# Reshaping an antibody interface against a KH domain of FUBP1

The target was a KH domain of human far upstream element-binding protein 1 (FUBP1), a protein that binds single-stranded nucleic acids. The site was a largely hydrophobic surface built from helices, a neighbouring strand and loops, with charged side chains among them.

Target sequence: NEGIDVPIPRFAVGIVIGRNGEMIKKIQNDAGVRIQFKPDDGTTPERIAQITGPPDRCQHAAEII

The binder was an antibody Fv, which began with these variable domains: VH: EVQLVQSGAEVKKPGSSVKVSCKASGGTFSDLIISWVRQAPGQGLEWMGVIFPIVGHTNYAQKFQGRVTITADESTSTAYMELSSLRSEDTAVYYCARHSLIILRINSQAYWGQGTLVTVSS VL: NFMLTQPHSVSESPGKTVTISCTRSSGSIGSNGVQWYQQRPGSAPTTVIYDNSKRASGVPDRFSGSIDSSSNSASLTISGLKTEDEADYYCQSFALFLAAAVFGGGTKLTVL

Backbone model:
Amino acid sequence: NEGIDVPIPRFAVGIVIGRNGEMIKKIQNDAGVRIQFKPDDGTTPERIAQITGPPDRCQHAAEII
Amino acid sequence: EVQLVQSGAEVKKPGSSVKVSCKASGGTFSDLIISWVRQAPGQGLEWMGVIFPIVGHTNYAQKFQGRVTITADESTSTAYMELSSLRSEDTAVYYCARHSLIILRINSQAYWGQGTLVTVSS
Amino acid sequence: NFMLTQPHSVSESPGKTVTISCTRSSGSIGSNGVQWYQQRPGSAPTTVIYDNSKRASGVPDRFSGSIDSSSNSASLTISGLKTEDEADYYCQSFALFLAAAVFGGGTKLTVL
């Protein structure tokens, strides 16, 4: 299992996470991966979503996002 | 069925401001964008800006940056476009348009409001 | 960003087929979806095609959308032309992350 990093515009992070984390949970379950956002200092235009799991499932999750 | 109903026509003097409303019904006011597009008499469609209501993020066309403000009120399912420092060249029909999204991808046909005529005359 | 270029006008006889082109200046046509809107005189635009080739609800199957990667263009094709099809037609696509909507200049379709 390896991971990929997917850059996400800062404004869109709330869209990916969803209300009470429900969207990100659904993506993780449907694709069979784990998704975490790397910590940052709050000033960057993009956040990095770390997707961990089998390579083909990570690619699928990235395409959903 | 998704419907967008806009506020009524307005006549304005140069230098004033106008605020047009766009109430969405049918469907949800979350996973979507609202765009504002205007059309001067005899001319084509001109994009003004967009809002992502769930997060409050906006982007504006450079031509309107500094004069346009787009907002949304989730509790009333209504978007607003305010254009300030009006000139005669701003005389146009102003439309709102709605697209549903999956994350950052369009997932539906656009639905258009009926249009709001704003006439700016001295 | 990019531009979308349409012919200013096209015309054709009832019953025939017309194609309206929409050429993208930079970046790949269709990558963020191409929409086609119909606007009859005095009316708001309505969607005919979205996401390159999907017909909007209630749109007859004589309307179709397609992408040509080699010319970097999209096309709206209307077969079996009817006089009611006489309208202005606009193509539209989005910039990356839906940051902007780009419209073509519009094409006036005349059915003679």
């Amino acid at each position: 299992n390896e991971g990929i990093d997917v850059p996400i515009p800062r404004f869109a992070v709330g869209i990916v996470i969803g209300r009470n984390g429900e969207m990100i949970k659904k993506i993780q379950n449907d694709a069979g991966v784990r998704i975490q956002f790397k910590p940052d200092d709050g000033t960057t235009p993009e956040r990095i979503a770390q997707i961990t799991g089998p390579p083909d499932r990570c690619q699928h999750a990235a395409e959903i996002i | 069925e998704v419907q967008l109903v806009q506020s009524g026509a307005e006549v304005k003097k140069p230098g004033s401001s106008v605020k047009v409303s766009c109430k969405a019904s049918g469907g949800t006011f979350s996973d979507l964008i609202i765009s504002w597009v205007r059309q001067a008499p005899g001319q084509g469609l001109e994009w003004m800006g967009v809002i992502f209501p769930i997060v409050g993020h906006t982007n504006y066309a450079q031509k309107f940056q500094g004069r346009v403000t787009i907002t949304a009120d989730e509790s009333t399912s209504t978007a607003y476009m305010e254009l300030s420092s009006l000139r005669s060249e701003d005389t146009a029909v102003y439309y709102c348009a709605r697209h549903s999204l999956i994350i950052l991808r369009i997932n539906s046909q656009a639905y258009w409001g009926q249009g709001t005529l704003v006439t700016v005359s001295s | 960003n990019f531009m979308l270029t349409q012919p200013h006008s096209v015309s054709e006889s009832p019953g025939k087929t017309v194609t309206i082109s929409c050429t993208r200046s930079s970046g790949s046509i269709g990558s963020n979806g191409v929409q086609w809107y119909q606007q009859r005189p005095g009316s708001a635009p309505t969607t005919v095609i979205y996401d390159n080739s999907k017909r909007a609800s209630g749109v007859p199957d004589r309307f179709s959308g397609s992408i040509d990667s080699s010319s970097n263009s999209a096309s709206l094709t209307i077969s079996g032309l009817k006089t009611e099809d006489e309208a202005d037609y606009y193509c539209q696509s989005f910039a990356l992350f839906l940051a902007a909507a780009v419209f073509g200049g519009g094409t006036k379709l005349t059915v003679l």

All structures and binding outcomes described here were computed, and none was measured. A script chose the changes and applied them to the best design so far. Binder residues carry the prefix H: for the heavy chain or L: for the light chain, while residues without a prefix belong to the target. Numbering runs sequentially along each chain and follows no antibody scheme.

In the starting model, CDR-H2 lay against Phe11, Gly14 and Ile15. CDR-H3 reached from Pro9 across to Met23 and the target's C-terminal residues, and CDR-L3 also met Pro9.

## 1. H:I102Y

The first candidate put tyrosine in place of H:Ile102, a CDR-H3 residue with no consistent target contact. By the model's reckoning, the variant was about as good a binder as the starting design, which was retained.

The tyrosine reached Met23, and H:Ile103 exchanged Ile65 for Ile27. However, H:Val55 left Gly14, and H:Arg105 lost its hydrogen bond to the Glu63 backbone. The added ring apparently brought little net benefit.

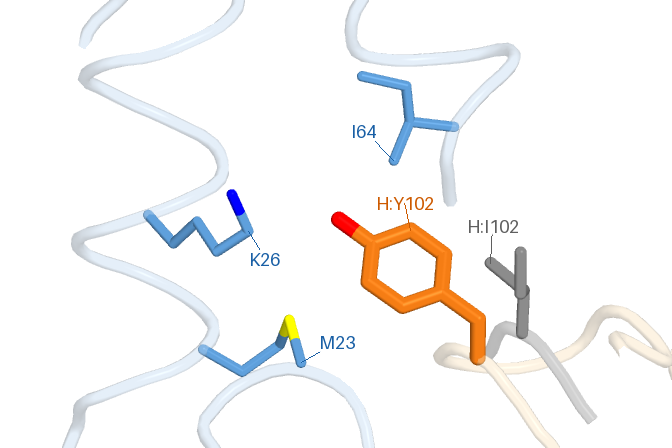
H:I102Y near Met23, Lys26 and Ile64, with the old side chain in gray, the new one in orange and target residues in blue. Dashes in these pictures mark polar contacts in a single prediction; a bond that most other predictions lack is treated as absent in the text.

## 2. H:L104I

H:Leu104 in CDR-H3, which rested against Pro9, Phe11 and Ala12, became isoleucine. Against the starting design, the variant lost on predicted affinity and was dropped.

The complex could not be modelled reliably, so the new contacts were unknown. Isoleucine has the same volume as leucine but branches closer to the backbone, which suggests that shape mattered here as well as hydrophobicity.

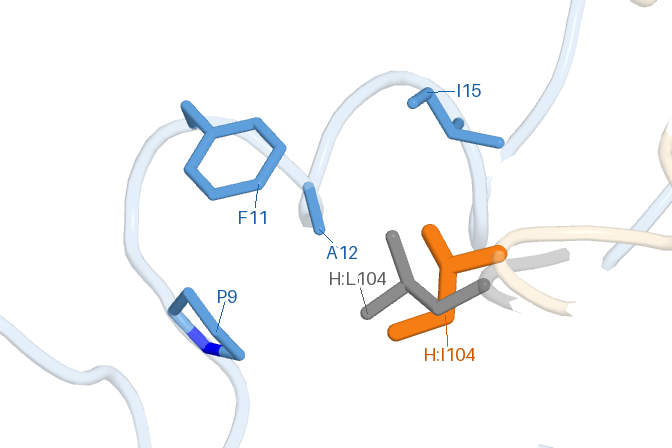
H:L104I beside Pro9, Phe11, Ala12 and Ile15.

## 3. H:R105K

Lysine replaced H:Arg105, the CDR-H3 residue hydrogen-bonded to the backbone of Glu63. Bearing this change, the binder was predicted to bind slightly more strongly, and it became the best design so far.

Lysine kept both the positive charge and the hydrogen bond. Its slimmer tip may have fitted more easily, but the contacts did not explain the small gain.

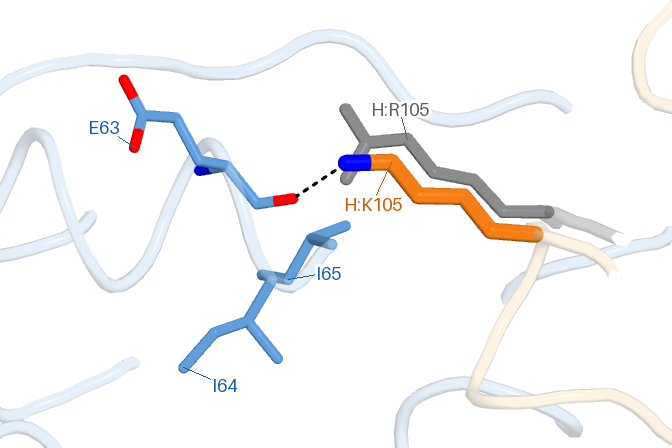
H:R105K with Glu63, Ile64 and Ile65.

## 4. H:I102Y

With H:Lys105 now in place, H:Ile102 still had no steady partner and was again changed to tyrosine. In this variant, the modelled interaction was preserved at about the same strength, and the change was not adopted.

The ring again lay on Met23, this time without disturbing other contacts. An additional contact thus need not improve predicted binding, perhaps because burying a partly polar side chain has a cost of its own.

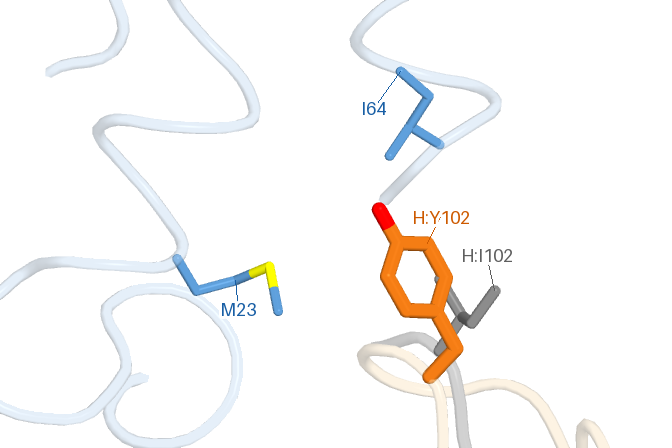
H:I102Y next to Met23 and Ile64.

## 5. H:H57V + L:L96F

H:His57 in CDR-H2, which leaned on Phe11, became valine, while L:Leu96 in CDR-L3, which only grazed the same ring, became phenylalanine. The predicted interaction roughly kept the strength of the best design so far, and neither change was carried forward.

H:Val57 touched Phe11 and Ile15, whereas L:Phe96 remained marginal. The binder shifted on the target: H:Asp31 formed a salt bridge with Lys26, H:Ile54 moved from Ile15 to Arg19, H:Val55 moved from Gly14 to Gly18, and H:Phe52 left Phe11. One arrangement seems to have been traded for another of similar worth.

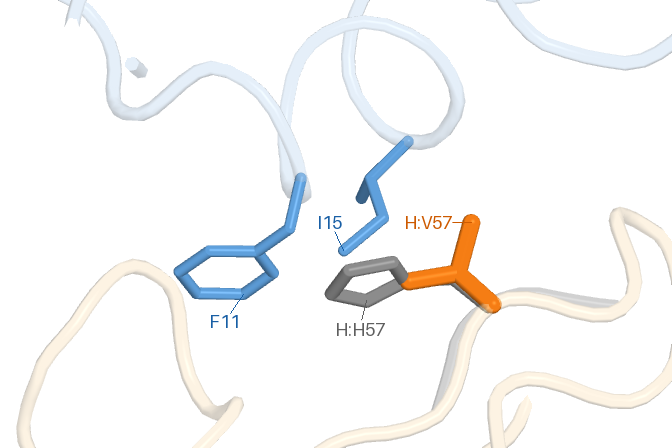
H:H57V with Phe11 and Ile15, the old binder superimposed on the new pose.

## 6. H:V55G

H:Val55 in CDR-H2 sat against Gly14 and Ile15, and this candidate replaced it with glycine. Following the change, predicted binding was greatly reduced, so valine stayed.

No dependable bound structure emerged. Because Gly14 has no side chain, a compact hydrophobic group can approach the helix closely there. Removing that group probably left a gap and may also have loosened the loop.

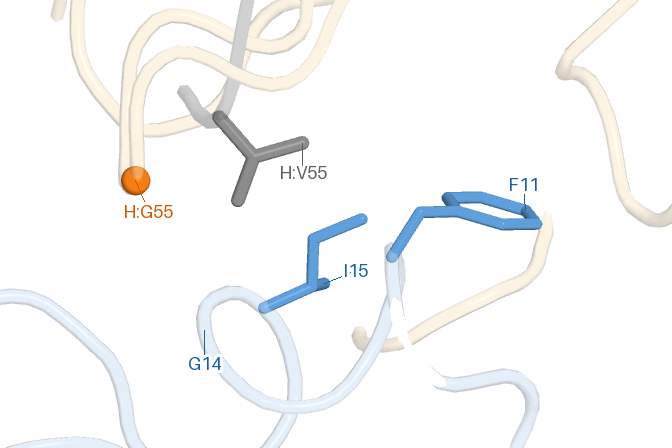
H:V55G near Phe11, Gly14 and Ile15.

## 7. L:F97I + L:A99M

Two CDR-L3 residues changed together: L:Phe97, which contacted Pro9, became isoleucine, and L:Ala99, which contacted Phe11, became methionine. By the model's reckoning, the variant was a weaker binder than the best design so far, and it was discarded.

Both new side chains kept the old partners. H:Leu104 gained Ile15, but the framework residue H:Glu74 lost its salt bridge to Arg19. Isoleucine may have matched the proline less well than a flat ring did, or methionine may have crowded Phe11; the two effects could not be separated.

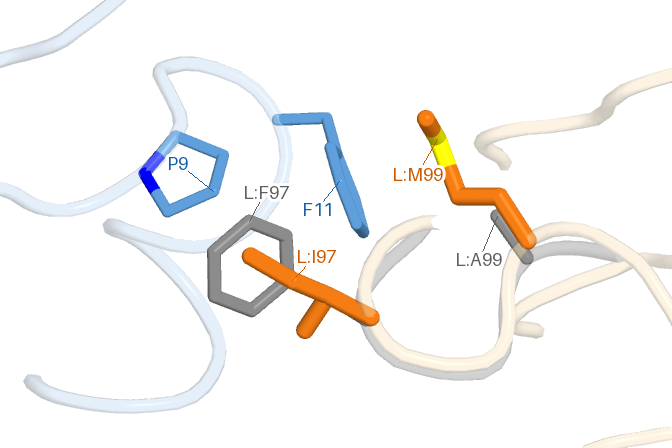
L:F97I + L:A99M beside Pro9 and Phe11.

## 8. L:F97R

L:Phe97, still lying on Pro9, was next changed to arginine. Against the best design so far, the variant won on predicted affinity, and L:F97R joined H:R105K in the design.

Arginine kept the contact with Pro9 and added a hydrogen bond to the backbone of Pro7, while H:Ile103 gained Val16. A side chain with a flat, polar end plausibly suited this strand, which offered both a proline ring to cover and an accessible backbone carbonyl.

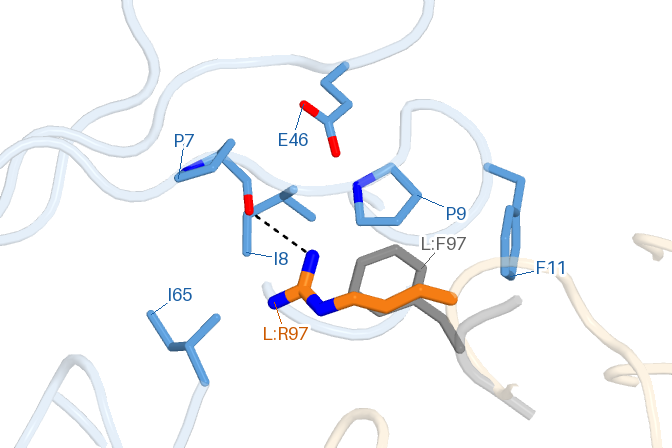
L:F97R among Pro7, Ile8, Pro9, Phe11, Glu46 and Ile65.

## 9. H:F52R

Arginine was then placed in CDR-H2, where H:Phe52 touched both Phe11 and Ile15. Bearing H:F52R, the binder was predicted to bind far less strongly, and the change was rejected.

The model could not place this binder with confidence. A likely cause was the loss of aromatic packing, together with the cost of pressing a charge against two nonpolar side chains that could not replace its surrounding water.

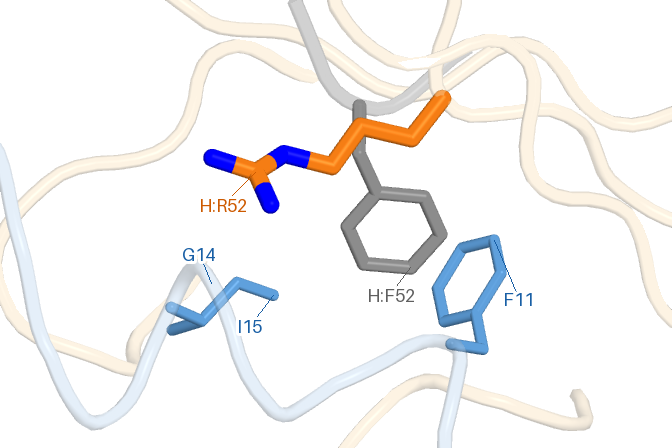
H:F52R with Phe11, Gly14 and Ile15.

## 10. H:A110P

H:Ala110, at the base of CDR-H3 and without a lasting target contact, became proline. In this variant, the computed interaction was weakened, so alanine was kept.

Proline made no steady contact either, yet other residues rearranged. H:Leu104 moved from Pro9 to Ile15, H:Lys105 gained Ile64, and the hydrogen bond from L:Arg97 switched from the backbone of Pro7 to that of Ile65. Proline restricts the backbone and may have acted at a distance by altering how the loop was presented.

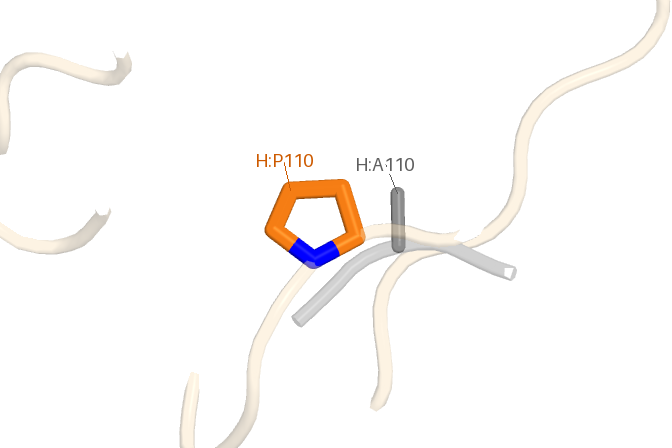
H:A110P, with no target residue close enough to be drawn.

## 11. L:L96F + L:R97K

L:Leu96, at the fringe of Phe11, became phenylalanine, and L:Arg97, which covered Pro9 and bonded to the Pro7 backbone, became lysine. The predicted interaction lost strength against the best design so far, and the pair was set aside.

Lysine stayed on Pro9 but lacked the hydrogen bond, and L:Phe96 hardly reached Phe11. H:Leu104 traded Pro9 for Ile15, H:Lys105 met Ile64, and H:Ser30 formed a hydrogen bond to Arg19. Losing arginine was the likelier cause, although this candidate alone could not establish that.

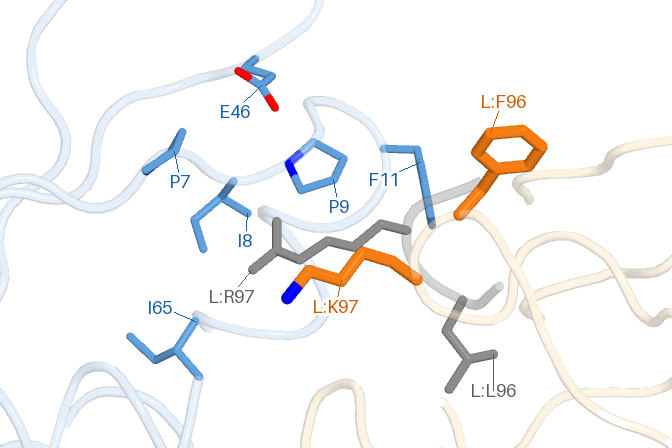
L:L96F + L:R97K near Pro7, Ile8, Pro9, Phe11, Glu46 and Ile65.

## 12. L:R97K

This candidate changed only L:Arg97, the partner of Pro7 and Pro9, to lysine. Following the change, predicted binding was reduced, and arginine remained.

Again lysine touched Pro9 without bonding to Pro7, H:Leu104 left Pro9, and H:Ser30 bonded to Arg19. The lysine change was therefore sufficient for a loss. Positive charge alone apparently could not stand in for arginine's broad, planar, hydrogen-bonding group.

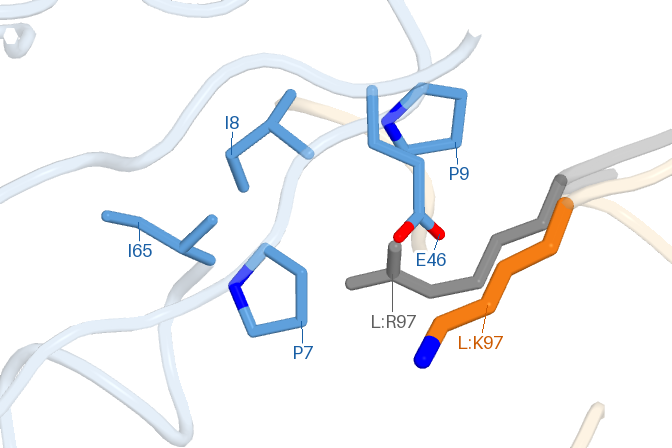
L:R97K with Pro7, Ile8, Pro9, Glu46 and Ile65.

## 13. H:H57W

H:His57, whose ring rested on Phe11, was changed to tryptophan. By the model's reckoning, the variant was a much weaker binder than the best design so far, and it went no further.

There was no trustworthy structure from which to read contacts. Since the smaller valine had been tolerated in candidate 5, the fused rings of tryptophan were probably too bulky for the space beside Phe11.

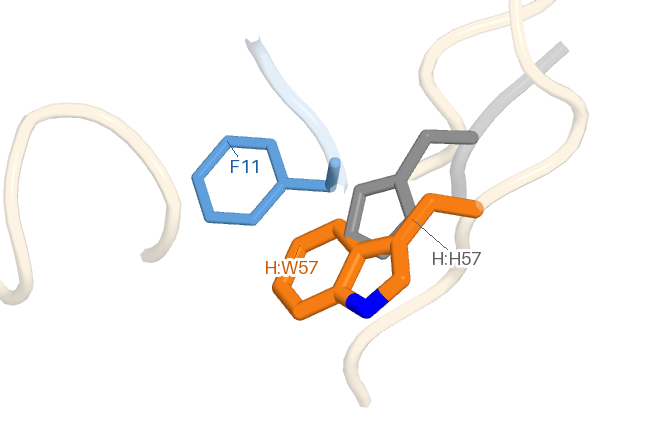
H:H57W beside Phe11.

## 14. H:H57Y

The same neighbour of Phe11, H:His57, then became tyrosine. Against the best design so far, the variant roughly tied on predicted affinity, and histidine was retained.

Tyrosine contacted Phe11 as histidine had. The position appeared to accept several side chains up to the size of a single ring, with no clear preference among those tried.

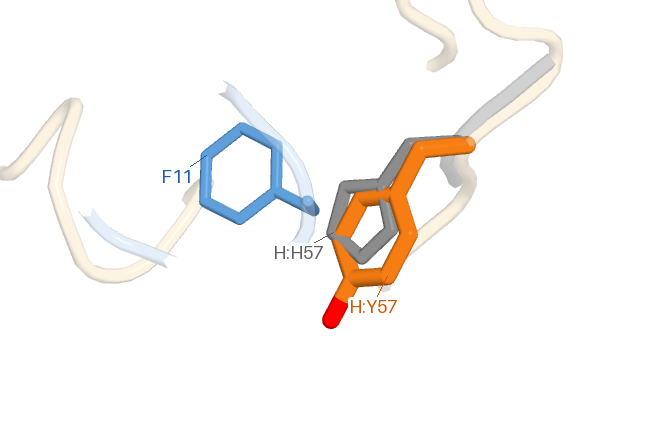
H:H57Y beside Phe11.

## 15. H:V55Y

Tyrosine next replaced H:Val55, the residue set against Gly14 and Ile15. Bearing this change, the binder was expected to bind far less strongly, and valine was again kept.

The bound arrangement was uncertain, but a large ring probably could not fit so near the helix. Together with the glycine result, this pointed to a narrow size requirement, with enough side chain to fill the space and little more.

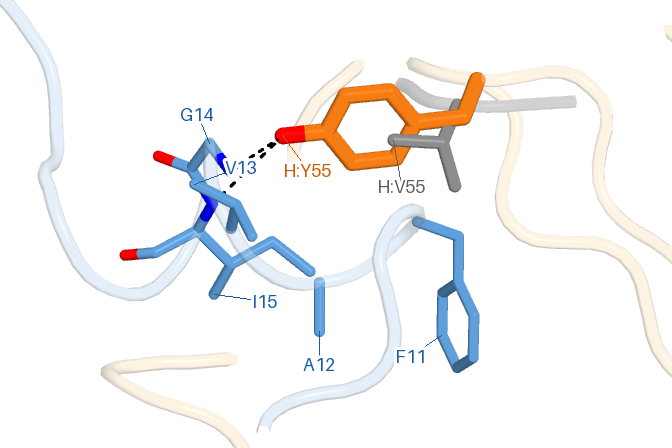
H:V55Y with Phe11, Ala12, Val13, Gly14 and Ile15, the old binder superimposed on the new pose.

## 16. H:I54L + H:I102Y

H:Ile54 in CDR-H2, which touched Ile15, became leucine, and H:Ile102, still without a regular partner, became tyrosine. In this variant, the modelled interaction was strengthened, and both changes entered the best design so far.

Leucine kept Ile15, while tyrosine lay against Met23 and Ile64. Tyrosine alone had twice made little difference, but in earlier backgrounds, and leucine was never tried alone. The gain could have come from leucine's different branching, from the ring's wider contact, or from both.

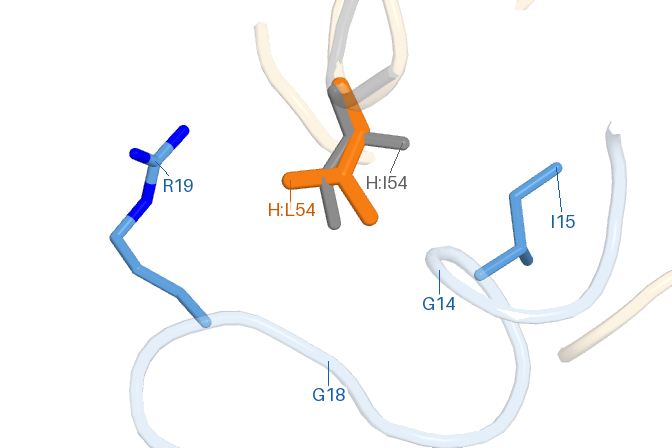
H:I54L near Gly14, Ile15, Gly18 and Arg19.

## 17. H:I103G

H:Ile103 in CDR-H3, by now in contact with Met23, Ile27, Ile64 and Ile65, was replaced with glycine. The predicted interaction gained strength over the best design so far, and the change was carried forward.

Glycine only brushed Ile15, Met23, Ile27 and Ile64. Elsewhere, however, H:Asp31 reached Met23, H:Tyr102 gained Lys26, and H:Leu54 moved from Ile15 to Gly18. Less bulk, or a freer backbone, may have let the surrounding loops settle more favorably. Even a well-surrounded hydrophobic side chain can hinder its neighbours.

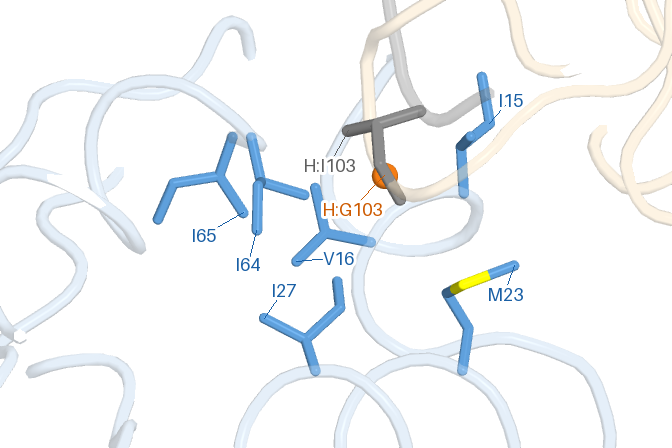
H:I103G among Ile15, Val16, Met23, Ile27, Ile64 and Ile65.

## 18. L:L96F

L:Leu96, which only skimmed Phe11, was now changed to phenylalanine on its own. Following the change, predicted binding was essentially unaltered, and leucine stayed.

The larger ring still scarcely met Phe11, and H:Lys105 lost its packing against Glu63. The position probably lay too far toward the edge of the interface for extra hydrophobic surface to count.

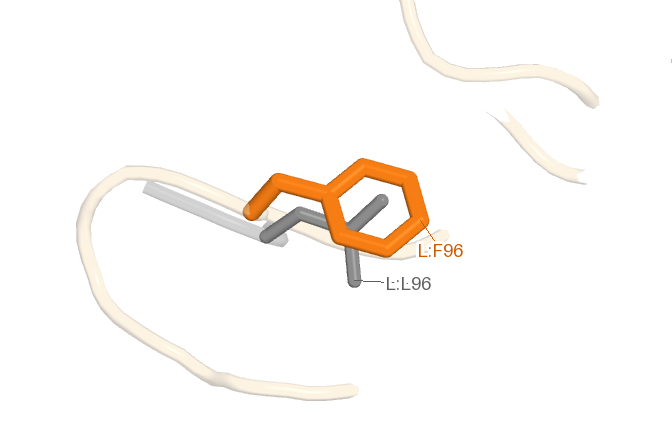
L:L96F, with no target residue near enough to be shown.

## 19. L:R97Y

L:Arg97, which now covered Pro9 and bonded to the backbones of both Pro7 and Ile65, became tyrosine. By the model's reckoning, the variant was about as good a binder as the best design so far, so arginine was retained.

Tyrosine kept Pro9 but made neither hydrogen bond. H:Leu104 gained Val16, while packing was lost between H:Asp31 and Met23, H:Tyr102 and Asp30, and H:Lys105 and Glu63. These contacts did not readily explain a tie. The backbone bonds were evidently dispensable in this setting, and a flat side chain with a polar end may have been what arginine and tyrosine had in common.

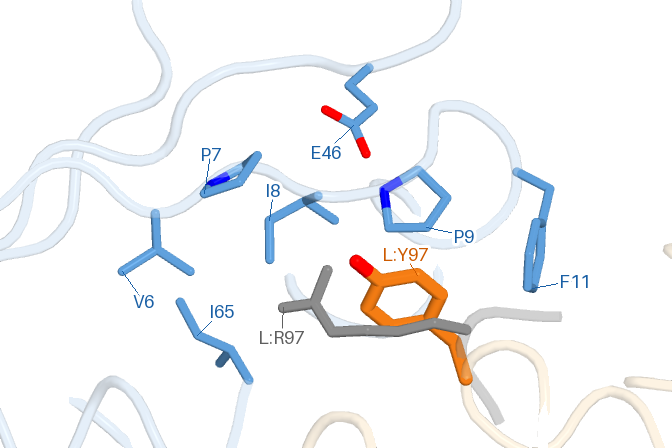
L:R97Y with Val6, Pro7, Ile8, Pro9, Phe11, Glu46 and Ile65.

## The resulting design

The best design overall was candidate 17, which carried H:I54L + H:I102Y + H:I103G + H:R105K + L:F97R. It was predicted to bind far better than the starting design, and its interface was modelled with confidence.

Final sequences: VH: EVQLVQSGAEVKKPGSSVKVSCKASGGTFSDLIISWVRQAPGQGLEWMGVIFPLVGHTNYAQKFQGRVTITADESTSTAYMELSSLRSEDTAVYYCARHSLYGLKINSQAYWGQGTLVTVSS VL: NFMLTQPHSVSESPGKTVTISCTRSSGSIGSNGVQWYQQRPGSAPTTVIYDNSKRASGVPDRFSGSIDSSSNSASLTISGLKTEDEADYYCQSFALRLAAAVFGGGTKLTVL

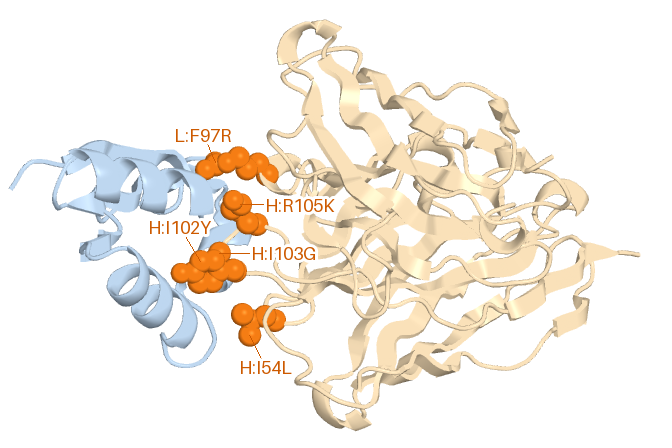
The whole final complex, with the target in pale blue, the binder in pale orange and side chains that differ from the start as orange spheres.

## What the target asks of a binder

Around Phe11, Gly14 and Ile15, the predictions favored closely fitted, mostly nonpolar side chains: aromatic H:Phe52, compact H:Val55, and nothing larger than a single ring at H:57. Beside them, H:Leu54 lay on Gly18 and Arg19, H:Glu74 formed a salt bridge with Arg19, and L:Ala99 touched Phe11.

In CDR-H3, they favored glycine at H:103 between two larger residues. H:Tyr102, neutral when introduced alone, ultimately spanned Met23, Lys26, Ile27, Asp30 and Ile64 and formed a hydrogen bond to Asp30. H:Leu104 contacted Ala12 and Ile65 and bonded backbone to backbone with Ile64. Lysine was slightly preferred to arginine at H:105, beside Glu63 and Ile64. At Pro9, the predictions favored a planar side chain with a polar end at L:97, either arginine or tyrosine.

The predictions argued most strongly against arginine at H:52, glycine or tyrosine at H:55, and tryptophan at H:57. They also disfavored proline at H:110 and two seemingly conservative changes, isoleucine at H:104 and lysine at L:97. On this surface, keeping a residue's charge or hydrophobicity appeared insufficient unless its shape also fitted.